Target, the archaeal transcriptional regulator MntR: MTKATEEEYLRVIYYLKNQKGLVRTSDLADYLKISKAGVSEMMQSLSSRGLVKIQSYSPVNLTKKGLILARKMTFKHRVLETFLSKKLGFPENKIHEEASLLEHAASDEMINKLYSFLGKPKKDPHGKPIVPLK

Starting design, a 91-residue minibinder: MKILKKLLNPEAVKKMTEEELREAAKIIAEILAGNKKSDKDSKGQVLYYLIAAFLLRSGVEFSEEQLKRYRKGAKELKKEIKEFEDDDDDD

Predicted structure:
Amino acid sequence: MTKATEEEYLRVIYYLKNQKGLVRTSDLADYLKISKAGVSEMMQSLSSRGLVKIQSYSPVNLTKKGLILARKMTFKHRVLETFLSKKLGFPENKIHEEASLLEHAASDEMINKLYSFLGKPKKDPHGKPIVPLK
Amino acid sequence: MKILKKLLNPEAVKKMTEEELREAAKIIAEILAGNKKSDKDSKGQVLYYLIAAFLLRSGVEFSEEQLKRYRKGAKELKKEIKEFEDDDDDD
Repeated sequence: MTKATEEEYLRVIYYLKNQKGLVRTSDLADYLKISKAGVSEMMQSLSSRGLVKIQSYSPVNLTKKGLILARKMTFKHRVLETFLSKKLGFPENKIHEEASLLEHAASDEMINKLYSFLGKPKKDPHGKPIVPLK
Repeated sequence: MKILKKLLNPEAVKKMTEEELREAAKIIAEILAGNKKSDKDSKGQVLYYLIAAFLLRSGVEFSEEQLKRYRKGAKELKKEIKEFEDDDDDD
């Protein structure tokens, strides 16, 4: 694993928090299929940038700043999955991987244009809500 | 093959139908799946190119920076097509 970007970590923290309510670094390691040391390194980096809060024996929490970024990346990811599915016909088992490749390359402007092009869909191919940022 | 040549020409892309773009996307997906040599950056550039082609066809205006990335994606697509077509033997 070369690296999971800070953006991917924030998106995954947000996703898991919505599913489980509490997110620990072990949950991230399991989900992302990377070492605990790699997760710990990234969590310290995110914490030093004010995006997460980490305390011993406590869940990982997004700061207000981190939550804003996590929601933005979630929006980009789900818009891209919808495009790949509806316009390009990618199979369900590949759209997540391809969307993850694209989310780092696509600007906010491009994603907003794509969202409008798609008819401002309310749900992605997995049934998850697509919630635009204001 | 003819449909992919249209994609490599920005002016021709603007005249493609949605059905032509969908067909091109299916062919590109097969090419990307078949080229084991492709790295993630190359796949990302080709996929960015497809998004840009759909938007350009619909009349969306692009900044110079977006056009630069579009042209880079077209270059990567040309490379992927060449590798796919030469797949039987190296020589």

The site on MntR is mostly helical. Its hydrophobic residues include F83, L88, F90, L101, L102, M110, L114 and F117, with charged K87, E98 and K113 alongside. All structures and binding outcomes here are computed estimates, and none has been measured. The starting design, which has no reliable bound model, is the first parent sequence, and any variant that beats its parent replaces it.

## Variant 1

The outcome of A to V at position 29, K to R at 43, A to L at 52 and V to Y at 60 is a predicted gain in binding. A well-defined complex appears. On binder helix 3, V29 rests on target F90. On helix 4, R43 forms salt bridges with target E97 and E98, while L52 grazes target M110. Loop residue Y60 lies against target K113. Added nonpolar surface plausibly helps, and all four mutations carry forward.

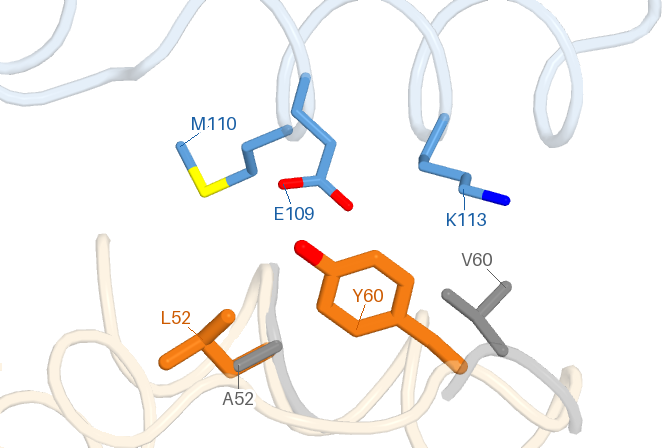
V60Y and A52L near target E109, M110 and K113, with old side chains gray, new ones orange and target residues blue. Each close-up shows one of several predicted models, with close polar atoms joined by dashes; the text follows the consensus of the predictions, so the two can differ.

## Variant 2

Note on V to Q at position 29, K to S at 40 and F to I at 54: predicted binding goes down. In the parent, V29 covers target F90, K40 meets target E97 and L101, and helix 4's F54 sits against target F83, K87, L88 and F117. The variant has no dependable model. Lost hydrophobic contact or the missing charge pair could be responsible.

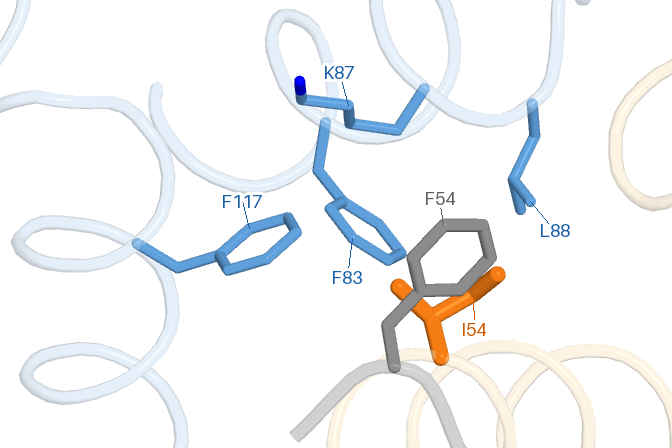
F54I beside target F83, K87, L88 and F117.

## Variant 3

Swapping in A to Y at position 25, L to A at 50 and F to M at 54 leaves a much weaker predicted binder. Binder A25 only brushes target L88, while L50 packs against it. Tyrosine may crowd that spot as alanine and methionine strip away packing, but the placement becomes too uncertain to tell.

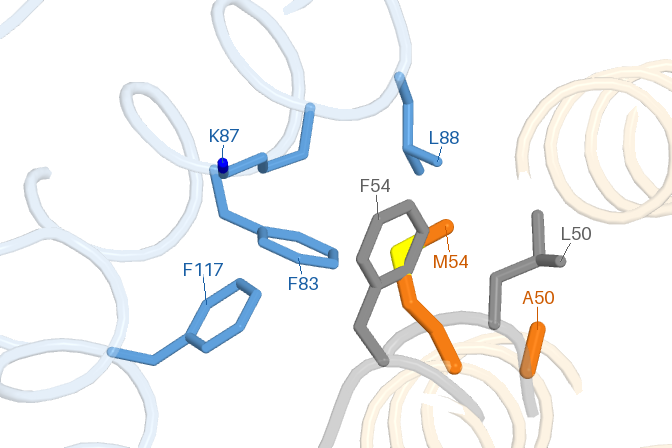
F54M and L50A with target F83, K87, L88 and F117.

## Variant 4

The outcome of Y to L at position 48 and F to M at 54 is a predicted loss of binding. The parent's Y48 contacts target A105 and M110. Both mutations replace an aromatic ring on helix 4, and the binder no longer docks convincingly. Flexible methionine may fit poorly between target F83 and F117.

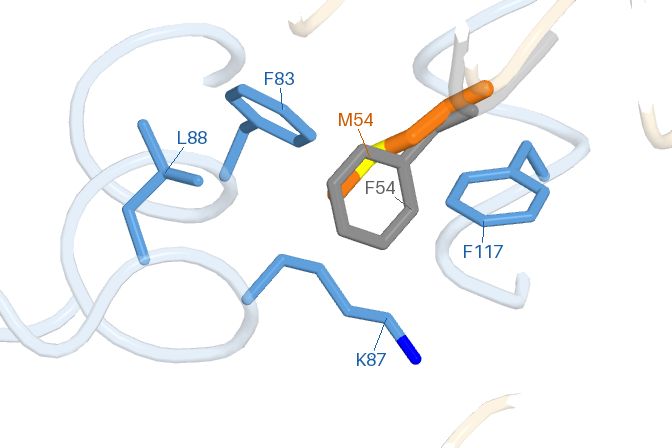
F54M laid onto the earlier design's pose, with target F83, K87, L88 and F117.

## Variant 5

Note on K to I at position 40, R to Q at 43 and R to K at 69: predicted binding drops sharply, with no clear bound arrangement. Binder K40 and R43 lose the charges that pair with target E97 and E98, a likely cost. Lysine may also fail to reproduce the hydrogen bond from helix 5's R69 to the backbone of target A105.

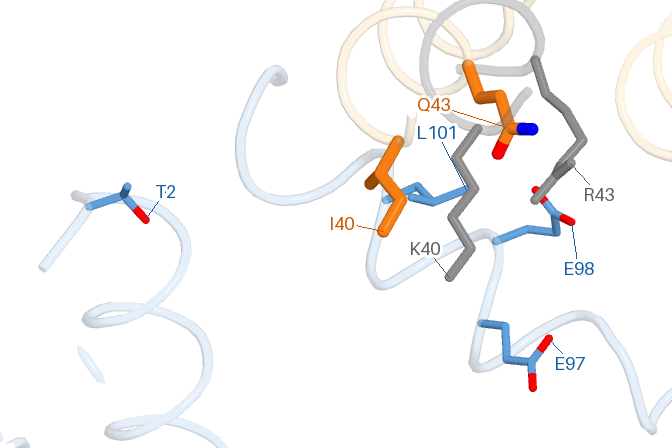
K40I and R43Q near target E97, E98 and L101.

## Variant 6

Swapping in L to V at position 47 and I to L at 51 leaves a weaker predicted binder, without a trustworthy pose. In the parent, L47 sits against target F90, E98 and L102, and I51 against target F83, M110 and L114. Both replacements are hydrophobic, so reach and branching probably matter in the middle of helix 4.

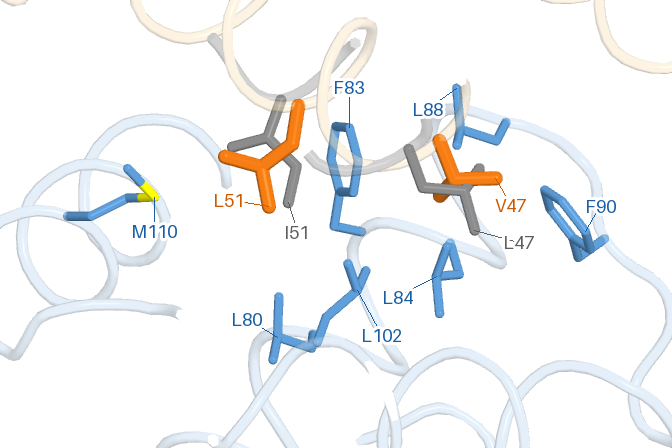
I51L and L47V among target F83, L88, F90, L102 and M110.

## Variant 7

The outcome of R to E at position 22, V to I at 46 and F to L at 62 is a large predicted gain in binding. Helix 3's R22 lies against target K87, positive beside positive, whereas E22 keeps that packing and adds a salt bridge. Binder K26 also gains contact with target L88, and L55 with target K113. Positions 46 and 62 have no consistent target contact before or after, so the charge reversal is the likeliest explanation, though it is not tested alone. This becomes the parent sequence.

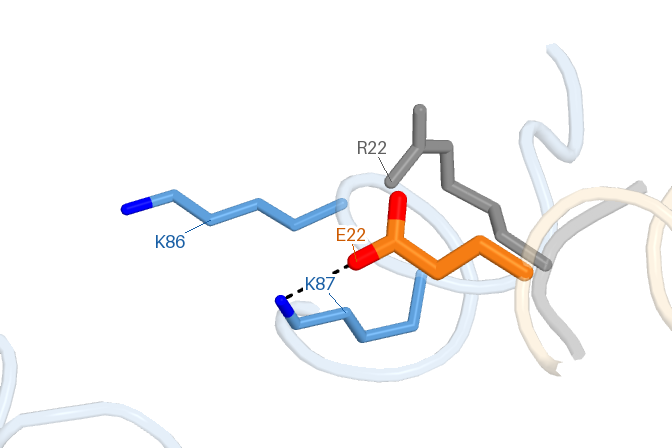
R22E beside target K86 and K87.

## Variant 8

Note on F to E at position 54 and Q to L at 66: predicted binding falls steeply, and the model becomes unreliable. Binder Q66 only skims target M110, while F54 is set against target F83, K87 and F117. Burying a carboxylate between aromatic rings is probably costly, even with a lysine nearby.

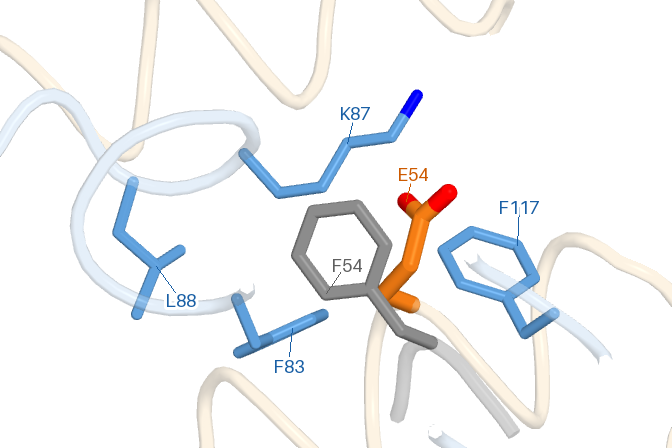
F54E with target F83, K87, L88 and F117.

## Variant 9

Swapping in E to R at position 22, K to E at 40 and L to H at 50 leaves a far weaker predicted binder with no settled position. The mutations remove the charge pairing with target K87, put an acid near target E97 and offer target L88 a more polar partner. Any of these could hurt.

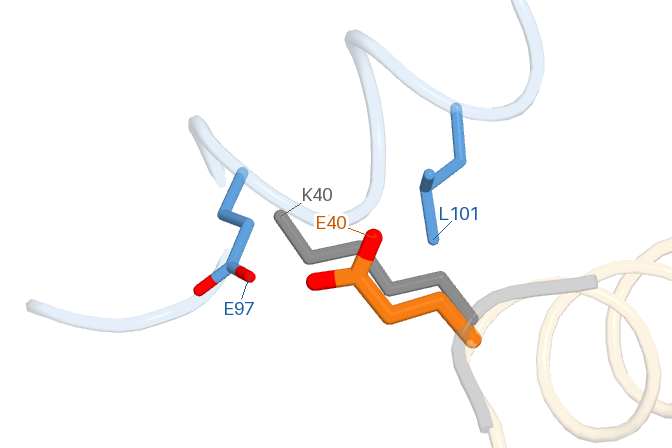
K40E laid onto the earlier design's pose, near target E97 and L101.

## Variant 10

The outcome of L to F at position 47 and Y to W at 60 is a predicted loss of binding. Binder F47 still touches target F90, E98 and L102, and W60 still touches target K113. The unchanged contacts do not explain the loss.

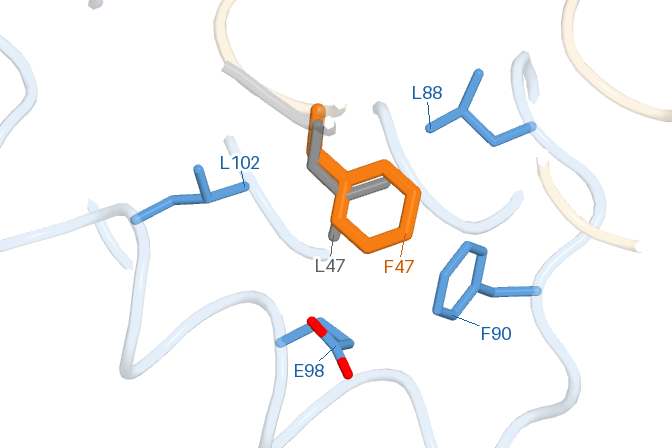
L47F among target L88, F90, E98 and L102.

## Variant 11

Note on K to W at position 26, L to W at 50 and Q to V at 66: predicted binding goes down a long way. The parent's K26 and L50 both lean on target L88, with Q66 just reaching target M110. No credible complex remains, perhaps because two tryptophans cannot fit around the same leucine.

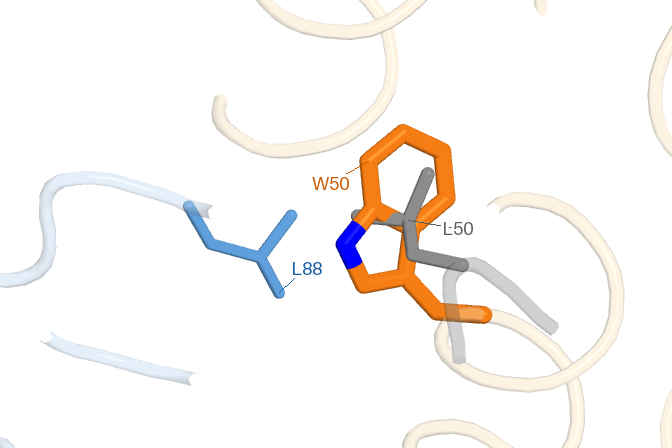
L50W next to target L88.

## Variant 12

Swapping in K to A at position 40 and F to H at 54 leaves a weaker predicted binder. A40 retains the contact with target L101, and H54 those with target F83, K87 and F117. A flat ring seems able to occupy the space, but histidine's polarity or alanine's smaller surface may make the packing less rewarding.

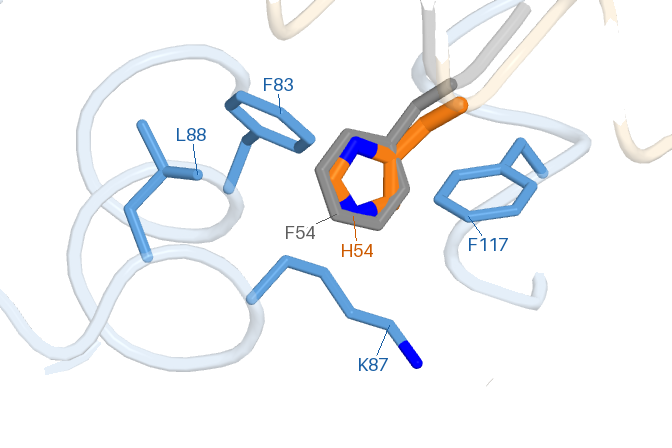
F54H with target F83, K87, L88 and F117.

## Variant 13

The outcome of E to R at position 22, R to H at 43, F to Y at 54 and Q to R at 66 is a large predicted loss of binding. The pose is unresolved. The parent's salt bridges from E22 to target K87 and from R43 to target E97 and E98 lose their complementary charges, and a hydroxyl is added near target F83 and F117. With Q66 also changed near target M110, no single cause can be assigned.

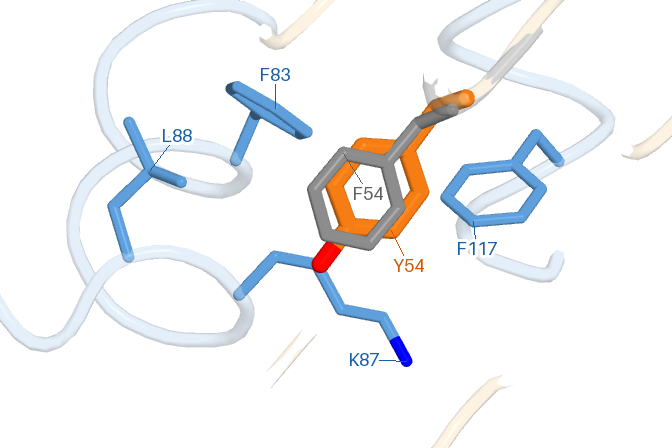
F54Y laid onto the earlier design's pose, with target F83, K87, L88 and F117.

## Variant 14

Note on Y to L at position 48 and L to F at 50: predicted binding goes up. L48 keeps target L102 and M110 and trades target A105 for A106, while F50 still covers target L88. Binder L52 gains packing on target M110, although L55 loses target L114. In the loop, Y60 now hydrogen bonds to the backbone of target F117, and E61's backbone to target K113, suggesting a small reseating.

Both mutations carry forward. Leucine at 48 is tolerated here, which points toward M54 as the trouble in variant 4, though the parents differ.

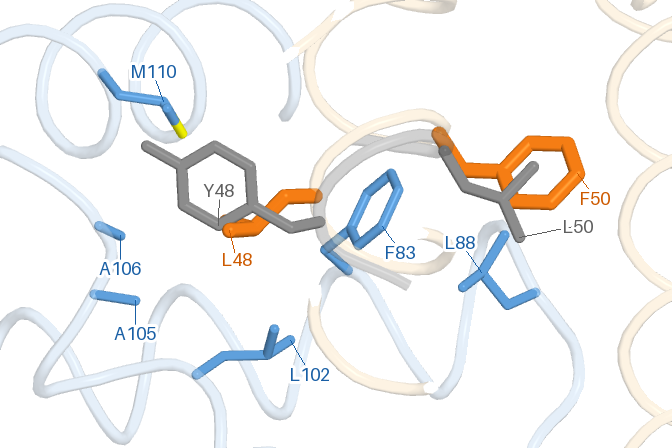
Y48L and L50F with target F83, L88, L102, A105, A106 and M110.

## Variant 15

Swapping in E to Q at position 22 and E to W at 61 leaves a weaker predicted binder. Q22 still lies against target K87 and hydrogen bonds to the backbone of target K86, but the salt bridge is gone. W61 preserves the backbone hydrogen bond to target K113, so the lost charge at 22 is the more apparent cost.

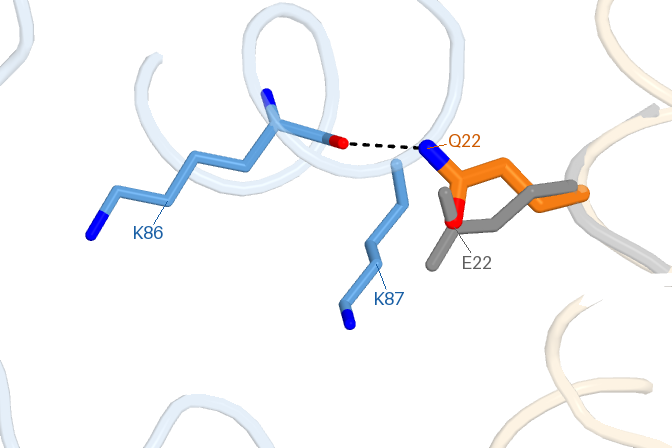
E22Q beside target K86 and K87.

## Variant 16

The outcome of G to L at position 44 and K to E at 72 is a predicted gain in binding. Binder G44 hardly reaches target L101 and L102, whereas L44 packs against both and against target A105. Leucine probably fills a hydrophobic gap, and it also favors helix formation. Position 72 makes no lasting target contact either way, though its charge could contribute. Both mutations enter the parent sequence.

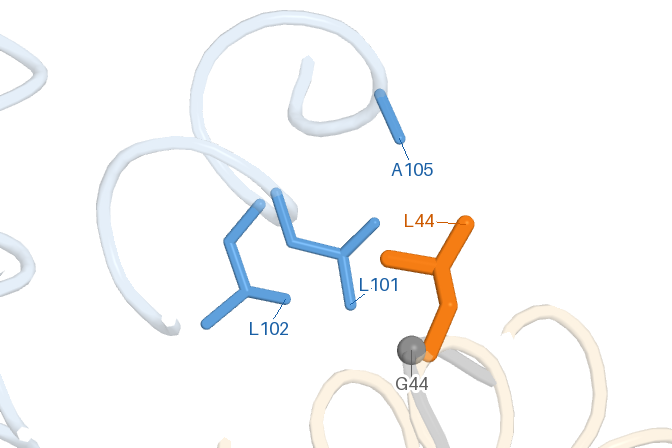
G44L with target L101, L102 and A105.

## Variant 17

Note on E to R at position 22 and L to G at 44: predicted binding plunges, leaving no well-supported complex. These reversions take away the acidic partner of target K87 and the side chain covering target L101, L102 and A105, consistent with those contacts contributing to the earlier gains.

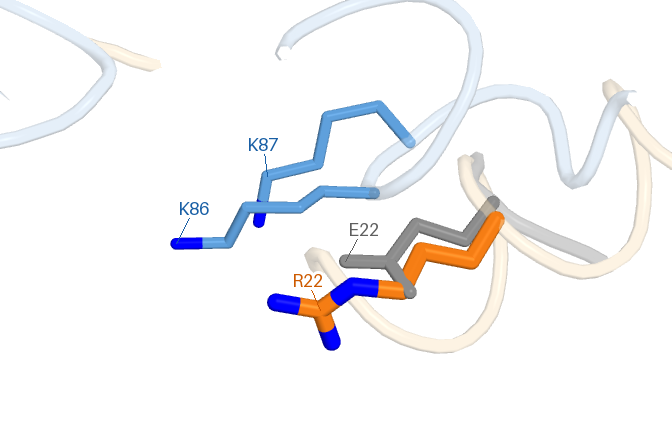
E22R laid onto the earlier design's pose, beside target K86 and K87.

## Variant 18

Swapping in E to D at position 22 and A to Y at 25 leaves a much weaker predicted binder of uncertain placement. Aspartate keeps the charge but may be too short to pair with target K87. Binder A25 lightly touches target K87 and L88, and tyrosine there also accompanies the large loss in variant 3, so crowding is plausible too.

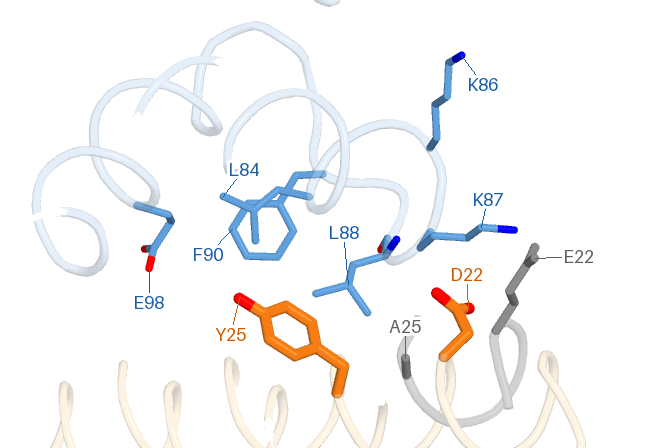
E22D and A25Y with target K86, K87, L88 and F90.

## What the predictions favor

The best design is variant 16, with a confidently modelled interface and far better predicted binding than the start: MKILKKLLNPEAVKKMTEEELEEAAKIIVEILAGNKKSDKDSRLQILLYFILAFLLRSGYELSEEQLKRYREGAKELKKEIKEFEDDDDDD

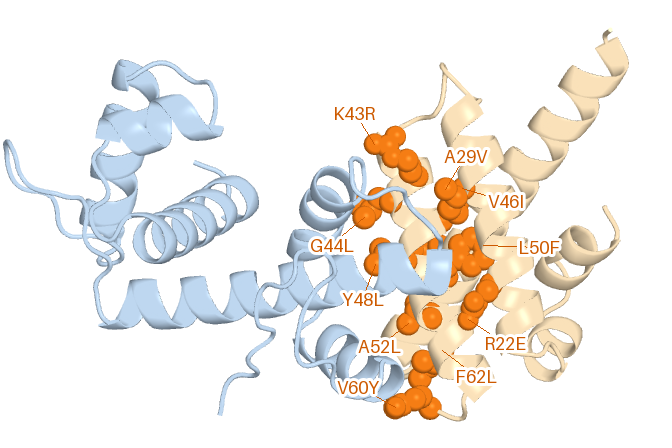
The final complex, with target pale blue, binder pale orange and side chains that differ from the start as orange spheres.

The predictions favor a hydrophobic face on binder helix 4. Leucines at 44, 47 and 48 surround target L102, I51 meets target F83, M110 and L114, and F50 covers target L88. F54 sits against target F83 and F117, and every variant replacing it fares worse. Helix 3 adds V29 on target F90.

Around that core, the models favor complementary charges: glutamate at 22, joined by E18, for target K87, and arginine at 43 for target E98. Binder Y60, E61 and Q66 supply hydrogen bonds at target F117 and K113, and R69 at the backbone of target A105.

Since every variant combines mutations, the cautions are inferences. The predictions argue against positive or neutral residues at 22, losing the charge at 43, polar groups at 50 or 54, reshaping 47 and 51, an empty space at 44, and oversized rings such as Y25, W26 or W50 near target L88.